Designing a minibinder against the toxin RelE

The target is the bacterial addiction module toxin RelE.

Target sequence: MKPTRRHKQFKKHFKIRIVPNKKLILQFQECLILFKAGHRGYLLNDHALTGKLAGKRAFSVAGNIRVVYEETEDVITFLDIGSHNQVYR

Starting minibinder: DELIERFLRKMLRAYQRFLDTYKGGDSRTLRDAFRDFARRVRRYARRNLSRRDYRRFRDDLDDFLDFFWEIIMAMAGGDDGDDDWFWDDDDDD

Here is the predicted structure of the unmutated complex.
Amino acid sequence: MKPTRRHKQFKKHFKIRIVPNKKLILQFQECLILFKAGHRGYLLNDHALTGKLAGKRAFSVAGNIRVVYEETEDVITFLDIGSHNQVYR
Amino acid sequence: DELIERFLRKMLRAYQRFLDTYKGGDSRTLRDAFRDFARRVRRYARRNLSRRDYRRFRDDLDDFLDFFWEIIMAMAGGDDGDDDWFWDDDDDD
């Protein structure tokens, strides 16, 4: 699978939004396993974004928590993580 | 691939046990402990995956372990910028 990188914004928001809740950390890690194993369709609700985020994709971690990412030919970059309202503004 | 997913789930459980048993310390002690954990995981993969599967999986395993290290640093309250070399997001550009 392509290498993954983390944007500074993703790291910042992960620390603020996810790290305080151990349940969310574990849920993210399980979703990351599925993502790395290629289970990106229905299981993760992985989909292309539109509007201001056109060209980017998202997948679900927990009910309302999304990871926004960008995929190029060579690399996947995680751009943001948070609730629907936090990442889709 | 189900075999890779099963291996990743075993690694996640081992990582959770690592977190539960680690009682803290300075960042150097934590780094050494995680490095030892990562070495054990890589050794397990080499011994339990075929040579072909290990070659296909190795880079993903390393990326996964780097990501887990980032999470550990965040949990330790580490806004410890001196470990930015474990982050490869600013990269070689």
């Amino acid at each position: 699978m392509k290498p993954t990188r983390r944007h500074k914004q993703f790291k910042k928001h992960f620390k603020i939004r996810i790290v305080p809740n151990k349940k969310l950390i574990l849920q993210f890690q399980e979703c990351l396993i599925l993502f790395k194993a290629g289970h990106r369709g229905y299981l993760l609700n992985d989909h292309a974004l539109t509007g201001k985020l056109a060209g980017k994709r998202a997948f679900s971690v927990a009910g309302n928590i999304r990871v926004v990412y960008e995929e190029t030919e060579d690399v996947i970059t995680f751009l943001d993580i948070g609730s629907h309202n936090q990442v889709y503004r | 691939d189900e075999l890779i997913e099963r291996f990743l789930r075993k690694m996640l459980r081992a990582y959770q046990r690592f977190l539960d048993t680690y009682k803290g310390g300075d960042s150097r002690t934590l780094r050494d402990a995680f490095r030892d954990f990562a070495r054990r995981v890589r050794r397990y993969a080499r011994r339990n995956l075929s040579r072909r599967d290990y070659r296909r999986f190795r880079d993903d395993l390393d990326d996964f372990l780097d990501f887990f290290w980032e999470i550990i640093m965040a949990m330790a309250g580490g806004d410890d910028g001196d470990d930015d070399w474990f982050w490869d997001d600013d990269d070689d550009d």

All structures and binding outcomes here are computed predictions, and none was measured in an experiment.

Design 1. Gly78Ala, in the loop after the binder's third helix, left predicted binding about the same. Glycine had only grazed the target's Lys15, and alanine did likewise, so the added methyl group apparently found little to rest against. Elsewhere, the binder's Asp63 lost its hydrogen bond to the backbone of the target's Thr4, at no evident cost. The starting design remained the parent.

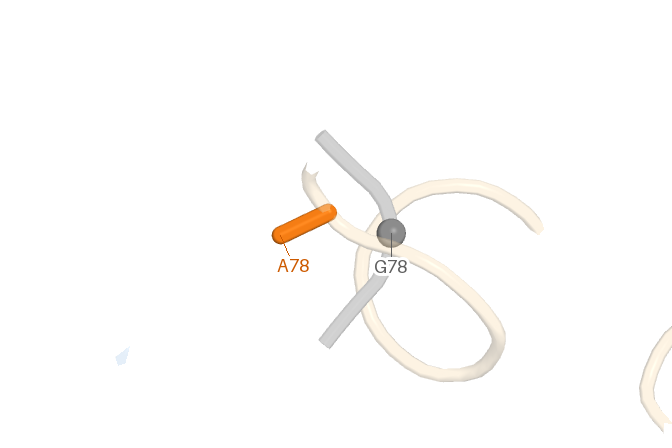
Gly78Ala with the old binder laid onto the new pose, the old residue in gray and the new in orange; target residues, blue in these close-ups, are too distant to be drawn here. The close-ups each come from a single predicted structure, whose polar contacts are dashed; only those that persist from model to model count as bonds in the text.

Design 2. Tyr15Asn, in the binder's first helix, was expected neither to help nor to hurt. Tyrosine had lain against the target's Gln29 and formed a hydrogen bond with it, whereas the shorter asparagine scarcely reached that residue. Giving up both interactions so cheaply suggested that this position contributed little to the interface. The change was not kept.

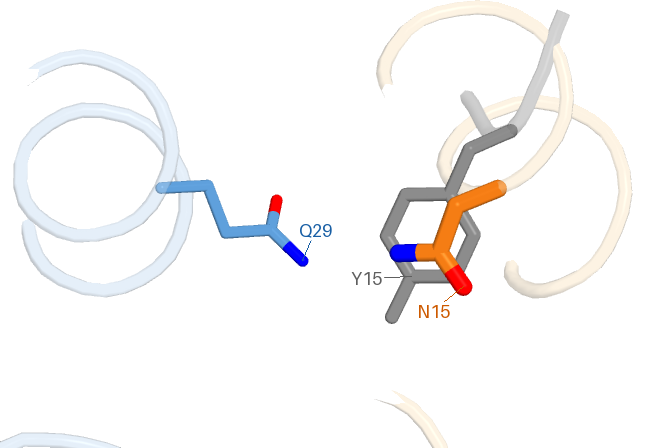
Tyr15Asn beside the target's Gln29.

Design 3. Asp63Gln, in the binder's third helix, was predicted to impair binding. The aspartate had formed hydrogen bonds with both the side chain and the backbone of the target's Thr4, along with salt bridges to its Arg6 and Lys36. The variant could not be placed on the target with confidence, so its contacts were unknown. Glutamine is longer and uncharged, and it probably could not replace a compact carboxylate seated between positive side chains. Asp63 stayed.

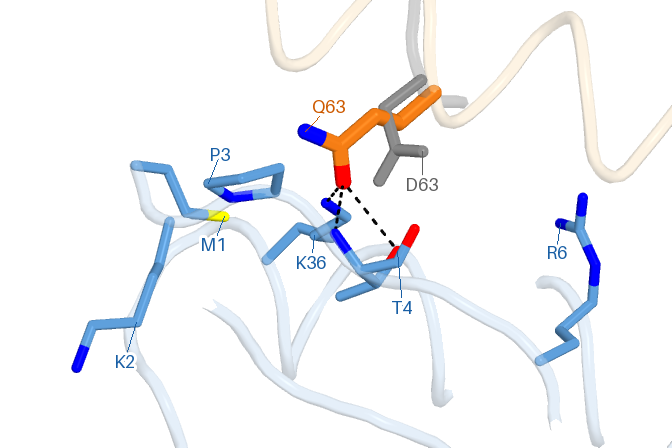
Asp63Gln with the target's Met1, Lys2, Pro3, Thr4, Arg6 and Lys36.

Design 4. Phe67Glu, one turn further along the same helix, underperformed in silico. Phenylalanine had nestled among the target's Phe10, Phe28, Leu32 and Phe78, with Arg6 alongside. No reliable bound structure emerged for the glutamate version. Although a nearby arginine might seem to invite an acid, the site was mostly hydrophobic, and burying a charge there would likely be costly. The parent kept its phenylalanine.

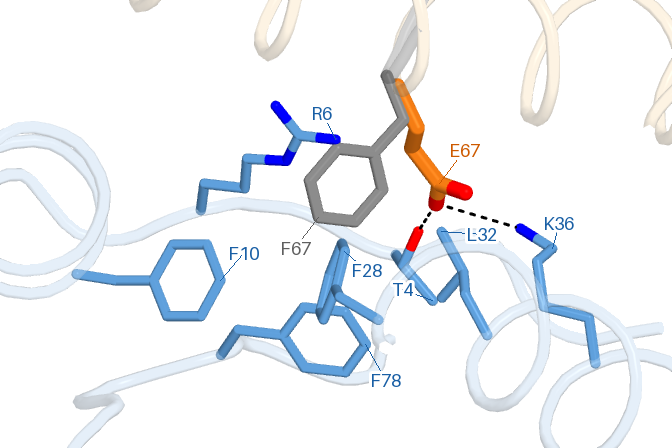
Phe67Glu with the target's Thr4, Arg6, Phe10, Phe28, Leu32, Lys36 and Phe78.

Design 5. Phe68Tyr, also in the third helix, made no real difference to predicted binding. Either ring rested against the target's Gln29, and the new hydroxyl gained no hydrogen bond to the target. Around it, interactions were reshuffled. The salt bridge to the target's Arg6 passed from the binder's Asp63 to Asp66, and the binder's Ile71 and Ala74 picked up contacts with the target's Ile25 and Lys15, respectively. Meanwhile, the binder's Asp60 lost its hydrogen bond to the backbone of the target's Met1. These shifts may have canceled out, and the parent was unchanged.

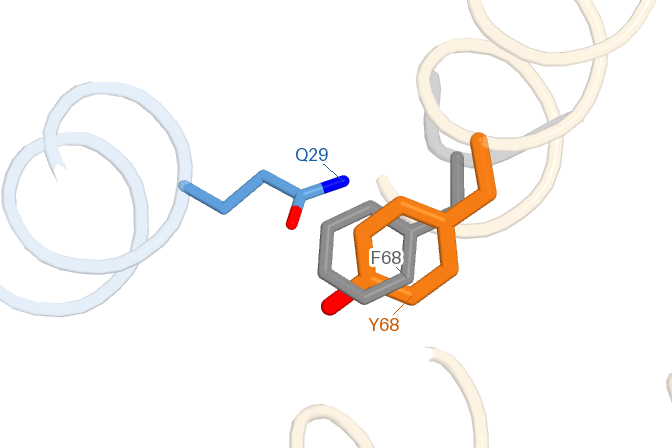
Phe68Tyr beside the target's Gln29.

Design 6. Met75Gln, near the end of the third helix, was predicted to improve binding. Methionine had leaned on the target's Ile25, while glutamine lay against Val19 instead. The binder's first helix also settled differently. Its Ile4 met the target's Ala37, its Glu5 met Ile33, and Asp1, just ahead of the helix, formed a backbone-to-backbone hydrogen bond with Ala37. In exchange, the binder's Tyr15 let go of the target's Gln29, and its Leu12 left Glu30. Since the new amide made no hydrogen bond to the target, the benefit may have come from this wider adjustment more than from the local swap. This design became the parent.

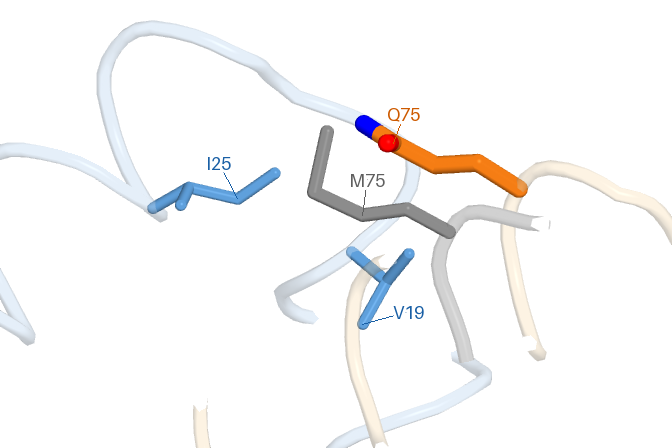
Met75Gln with the target's Val19 and Ile25.

Design 7. Glu5Leu, early in the binder's first helix, gave a predicted loss. Glutamate had rested against the target's Ile33 while forming a hydrogen bond to His39. Leucine cannot make that bond, and it only brushed Ile33, Leu34, Ala37 and His39. Nearby, the binder's Ile4 and Leu8 came away from the target's Ala37 and Lys36, and a salt bridge between the binder's Arg9 and the target's Glu30 disappeared. New contacts with the target's Met1, Gln29 and Glu30 evidently did not compensate. The Met75Gln design remained the parent.

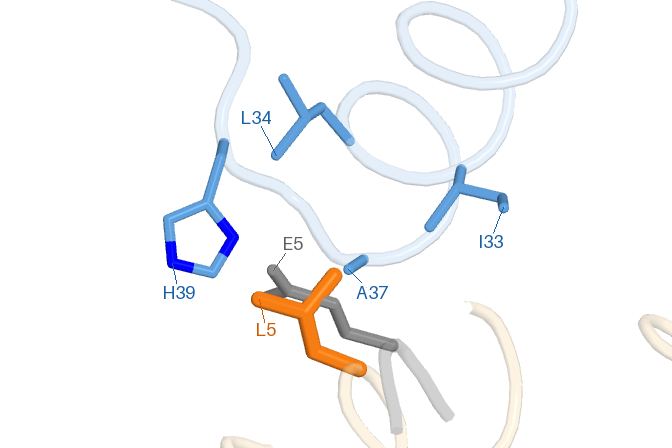
Glu5Leu with the target's Ile33, Leu34, Ala37 and His39.

Design 8. Asp59Gln, in the third helix, outperformed the parent in silico. Aspartate had hovered at the edge of Pro3, in the target's N-terminal loop, and glutamine made proper contact with it. A proline ring offers a nonpolar surface with no charge to pair with, so a longer, neutral side chain plausibly suited it better. The same substitution had been unfavorable at binder position 63, where the aspartate had positively charged partners. Gln59 was carried forward alongside Gln75.

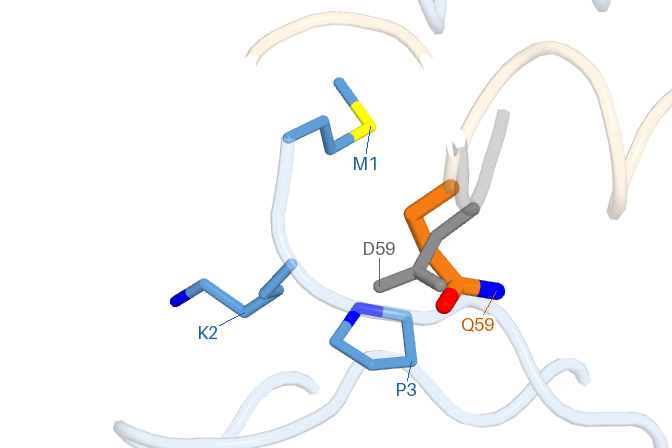
Asp59Gln with the target's Met1, Lys2 and Pro3.

Design 9. Glu5Leu, now made on the parent carrying Gln59, again produced a poorer predicted binder. Here the glutamate had lain against the target's Ile33 and Ala37 as well as bonding to His39. Leucine held on to Ala37 alone, and a new contact between the binder's Glu70 and the target's Arg6 did not make up the difference. The agreement across both parents suggested that a hydrophobic side chain was a poor trade for the hydrogen bond. Glu5 was retained.

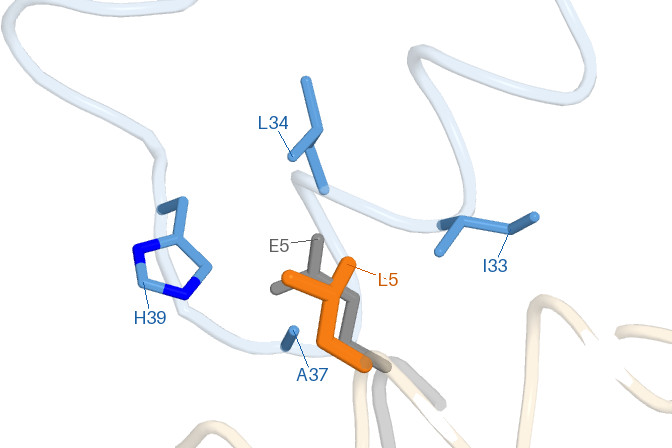
Glu5Leu on the Gln59 parent, with the target's Ile33, Leu34, Ala37 and His39.

Design 10. Glu5Pro brought a large predicted loss. Like leucine, proline kept contact with the target's Ala37 but gave up Ile33 and the hydrogen bond to His39. The disruption also spread: the binder's Asp1 and Ile4 both lost their hold on Ala37, and its Ile71 parted from the target's Gln29, although its Glu70 gained a salt bridge to Lys11. Proline lacks a backbone NH and restricts the chain's geometry, so it may have distorted the start of the helix on top of removing the glutamate's interactions. The change was discarded.

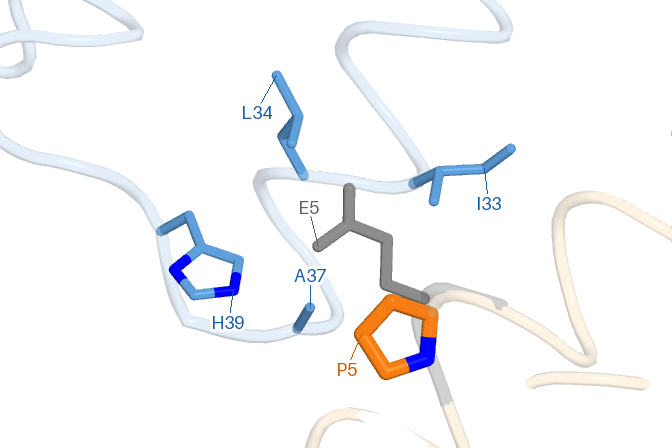
Glu5Pro with the target's Ile33, Leu34, Ala37 and His39.

Design 11. Phe68Tyr, this time on the parent with Gln59 and Gln75, was expected to hurt binding. Both rings merely skimmed the target's Gln29, and the only other difference was a new contact between the binder's Phe64 and the target's Lys36. The contacts did not explain the decline. Tyrosine had now offered no advantage in either setting, and Phe68 stayed.

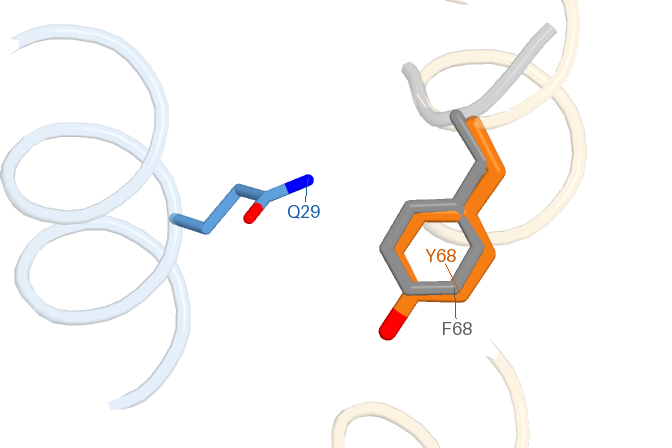
Phe68Tyr on the parent with Gln59 and Gln75, beside the target's Gln29.

Design 12. Leu12His, in the middle of the first helix, was predicted to impair binding. Leucine had sat against the target's Gln29 and Ile33. Histidine preserved both contacts and added a hydrogen bond to Gln29, so the contacts alone did not account for the result. One possibility is that shielding a polar ring from water next to Ile33 cost more than the new bond returned. The parent kept Leu12.

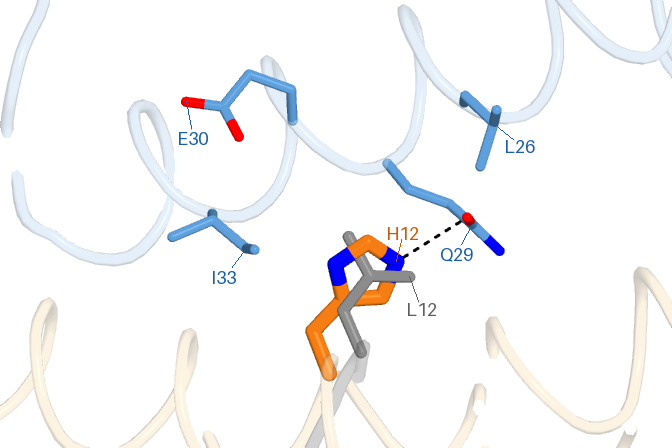
Leu12His with the target's Leu26, Gln29, Glu30 and Ile33.

Design 13. Glu5Arg underperformed the parent in silico. Arginine touched the target's Ala37 but reproduced neither the contact with Ile33 nor the hydrogen bond to His39. A salt bridge formed between the binder's Glu70 and the target's Lys11 without rescuing the design. Being long and polar was evidently not enough. Leucine, proline and arginine all lacked a side chain that could accept a hydrogen bond, which pointed to the glutamate's carboxylate as the useful feature. Glu5 remained.

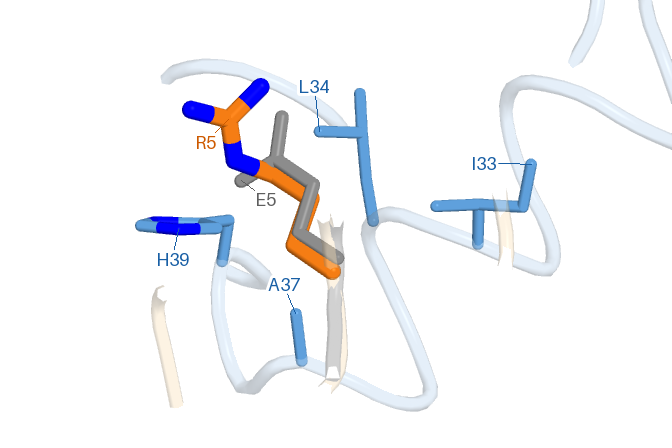
Glu5Arg with the target's Ile33, Leu34, Ala37 and His39.

Design 14. Glu70Met, in the third helix, gave a predicted gain. Glutamate had formed a salt bridge with the target's Arg6 and touched Phe14. Methionine sacrificed the salt bridge but spread across Arg6, Phe10, Lys11 and Phe14, and the binder's Phe67 gained a contact with the target's Thr4. A flexible, nonpolar side chain can fit against both aromatic rings and the hydrocarbon stems of arginine and lysine. Extending the hydrophobic patch beside Phe67 was apparently worth more than the charge pair. This design became the parent.

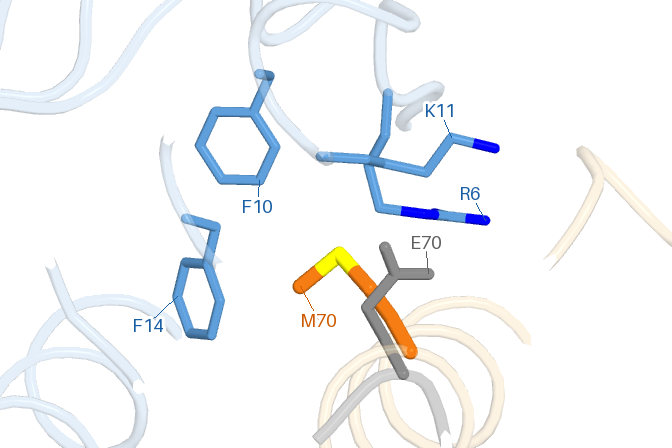
Glu70Met with the target's Arg6, Phe10, Lys11 and Phe14.

Design 15. Phe67Leu yielded a poorer predicted binder. Phenylalanine had reached the target's Thr4, Arg6, Phe10, Phe28, Leu32 and Phe78, whereas leucine retained only Phe28. Its neighbors loosened too: the binder's Met70 lost the target's Phe10, Asp63 fitted less closely against Thr4, and Asp60 lost its hydrogen bond to the backbone of Met1. Hydrophobic character alone seemed insufficient when the side chain engaged so little of the pocket. Phe67 was kept.

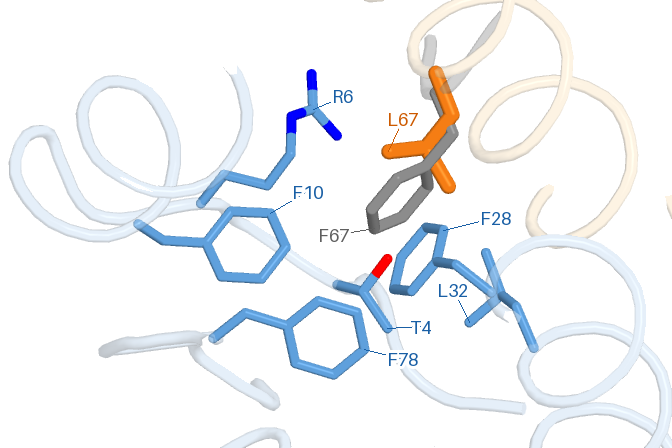
Phe67Leu with the target's Thr4, Arg6, Phe10, Phe28, Leu32 and Phe78.

Design 16. Phe67Ile performed about as well as the parent in silico. Isoleucine gave up the target's Thr4, Phe10 and Phe78 but held Arg6, Phe28 and Leu32, and the surrounding interactions survived. An aromatic ring was therefore not essential in the models. Isoleucine and leucine are the same size, so their different outcomes probably came down to shape, with branching nearer the backbone fitting this site better. With no predicted gain, the change was not adopted.

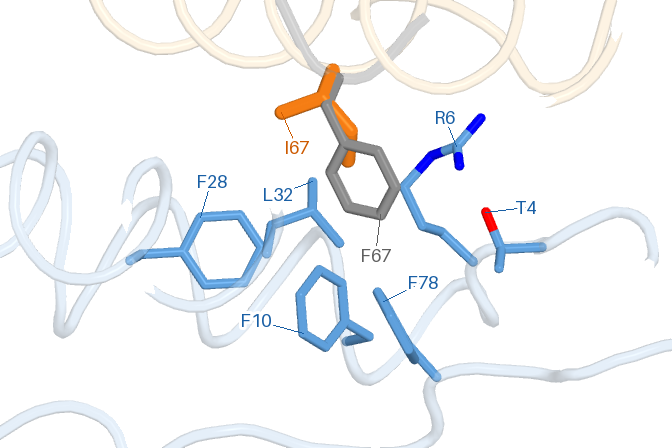
Phe67Ile with the target's Thr4, Arg6, Phe10, Phe28, Leu32 and Phe78.

The best overall was design 14, which combined Met75Gln, Asp59Gln and Glu70Met. It was a far better predicted binder than the starting design, and its interface was modeled with confidence.

Final sequence: DELIERFLRKMLRAYQRFLDTYKGGDSRTLRDAFRDFARRVRRYARRNLSRRDYRRFRQDLDDFLDFFWMIIMAQAGGDDGDDDWFWDDDDDD

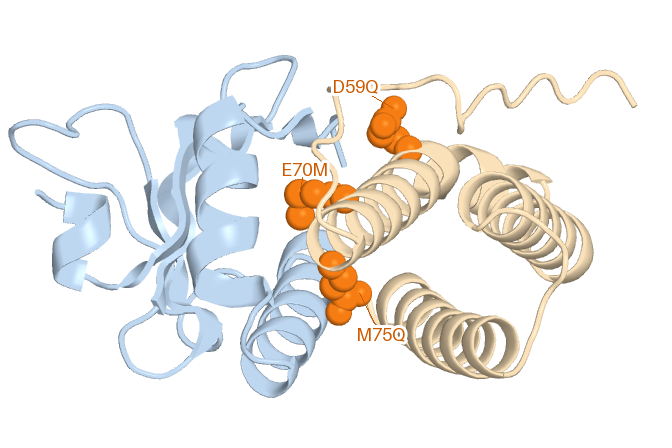
The final complex, with the target in pale blue, the binder in pale orange and the side chains that differ from the start as orange spheres.

Against RelE, the predictions favor a hydrophobic center on the binder's third helix. Position 67 needs a well-fitting nonpolar side chain for the pocket around the target's Phe28 and Leu32: phenylalanine or isoleucine served, while leucine and glutamate fell short. Methionine at binder position 70 extends that center over the target's Phe10 and Phe14. The binder's Phe64 and Ile71 flank it, though neither was varied.

Around that center, the models favor polar residues matched to their partners. The binder's Asp63 is best left charged, facing the target's Thr4 and Lys36. Glutamine is preferred at binder position 59, against the target's Pro3, and at 75, against Val19. On the binder's first helix, the predictions favor Glu5 for its hydrogen bond to the target's His39, and Leu12 against the target's Ile33. They argue against leucine, arginine and especially proline at position 5, histidine at 12 and tyrosine at 68, while the changes tried at 15 and 78 mattered little.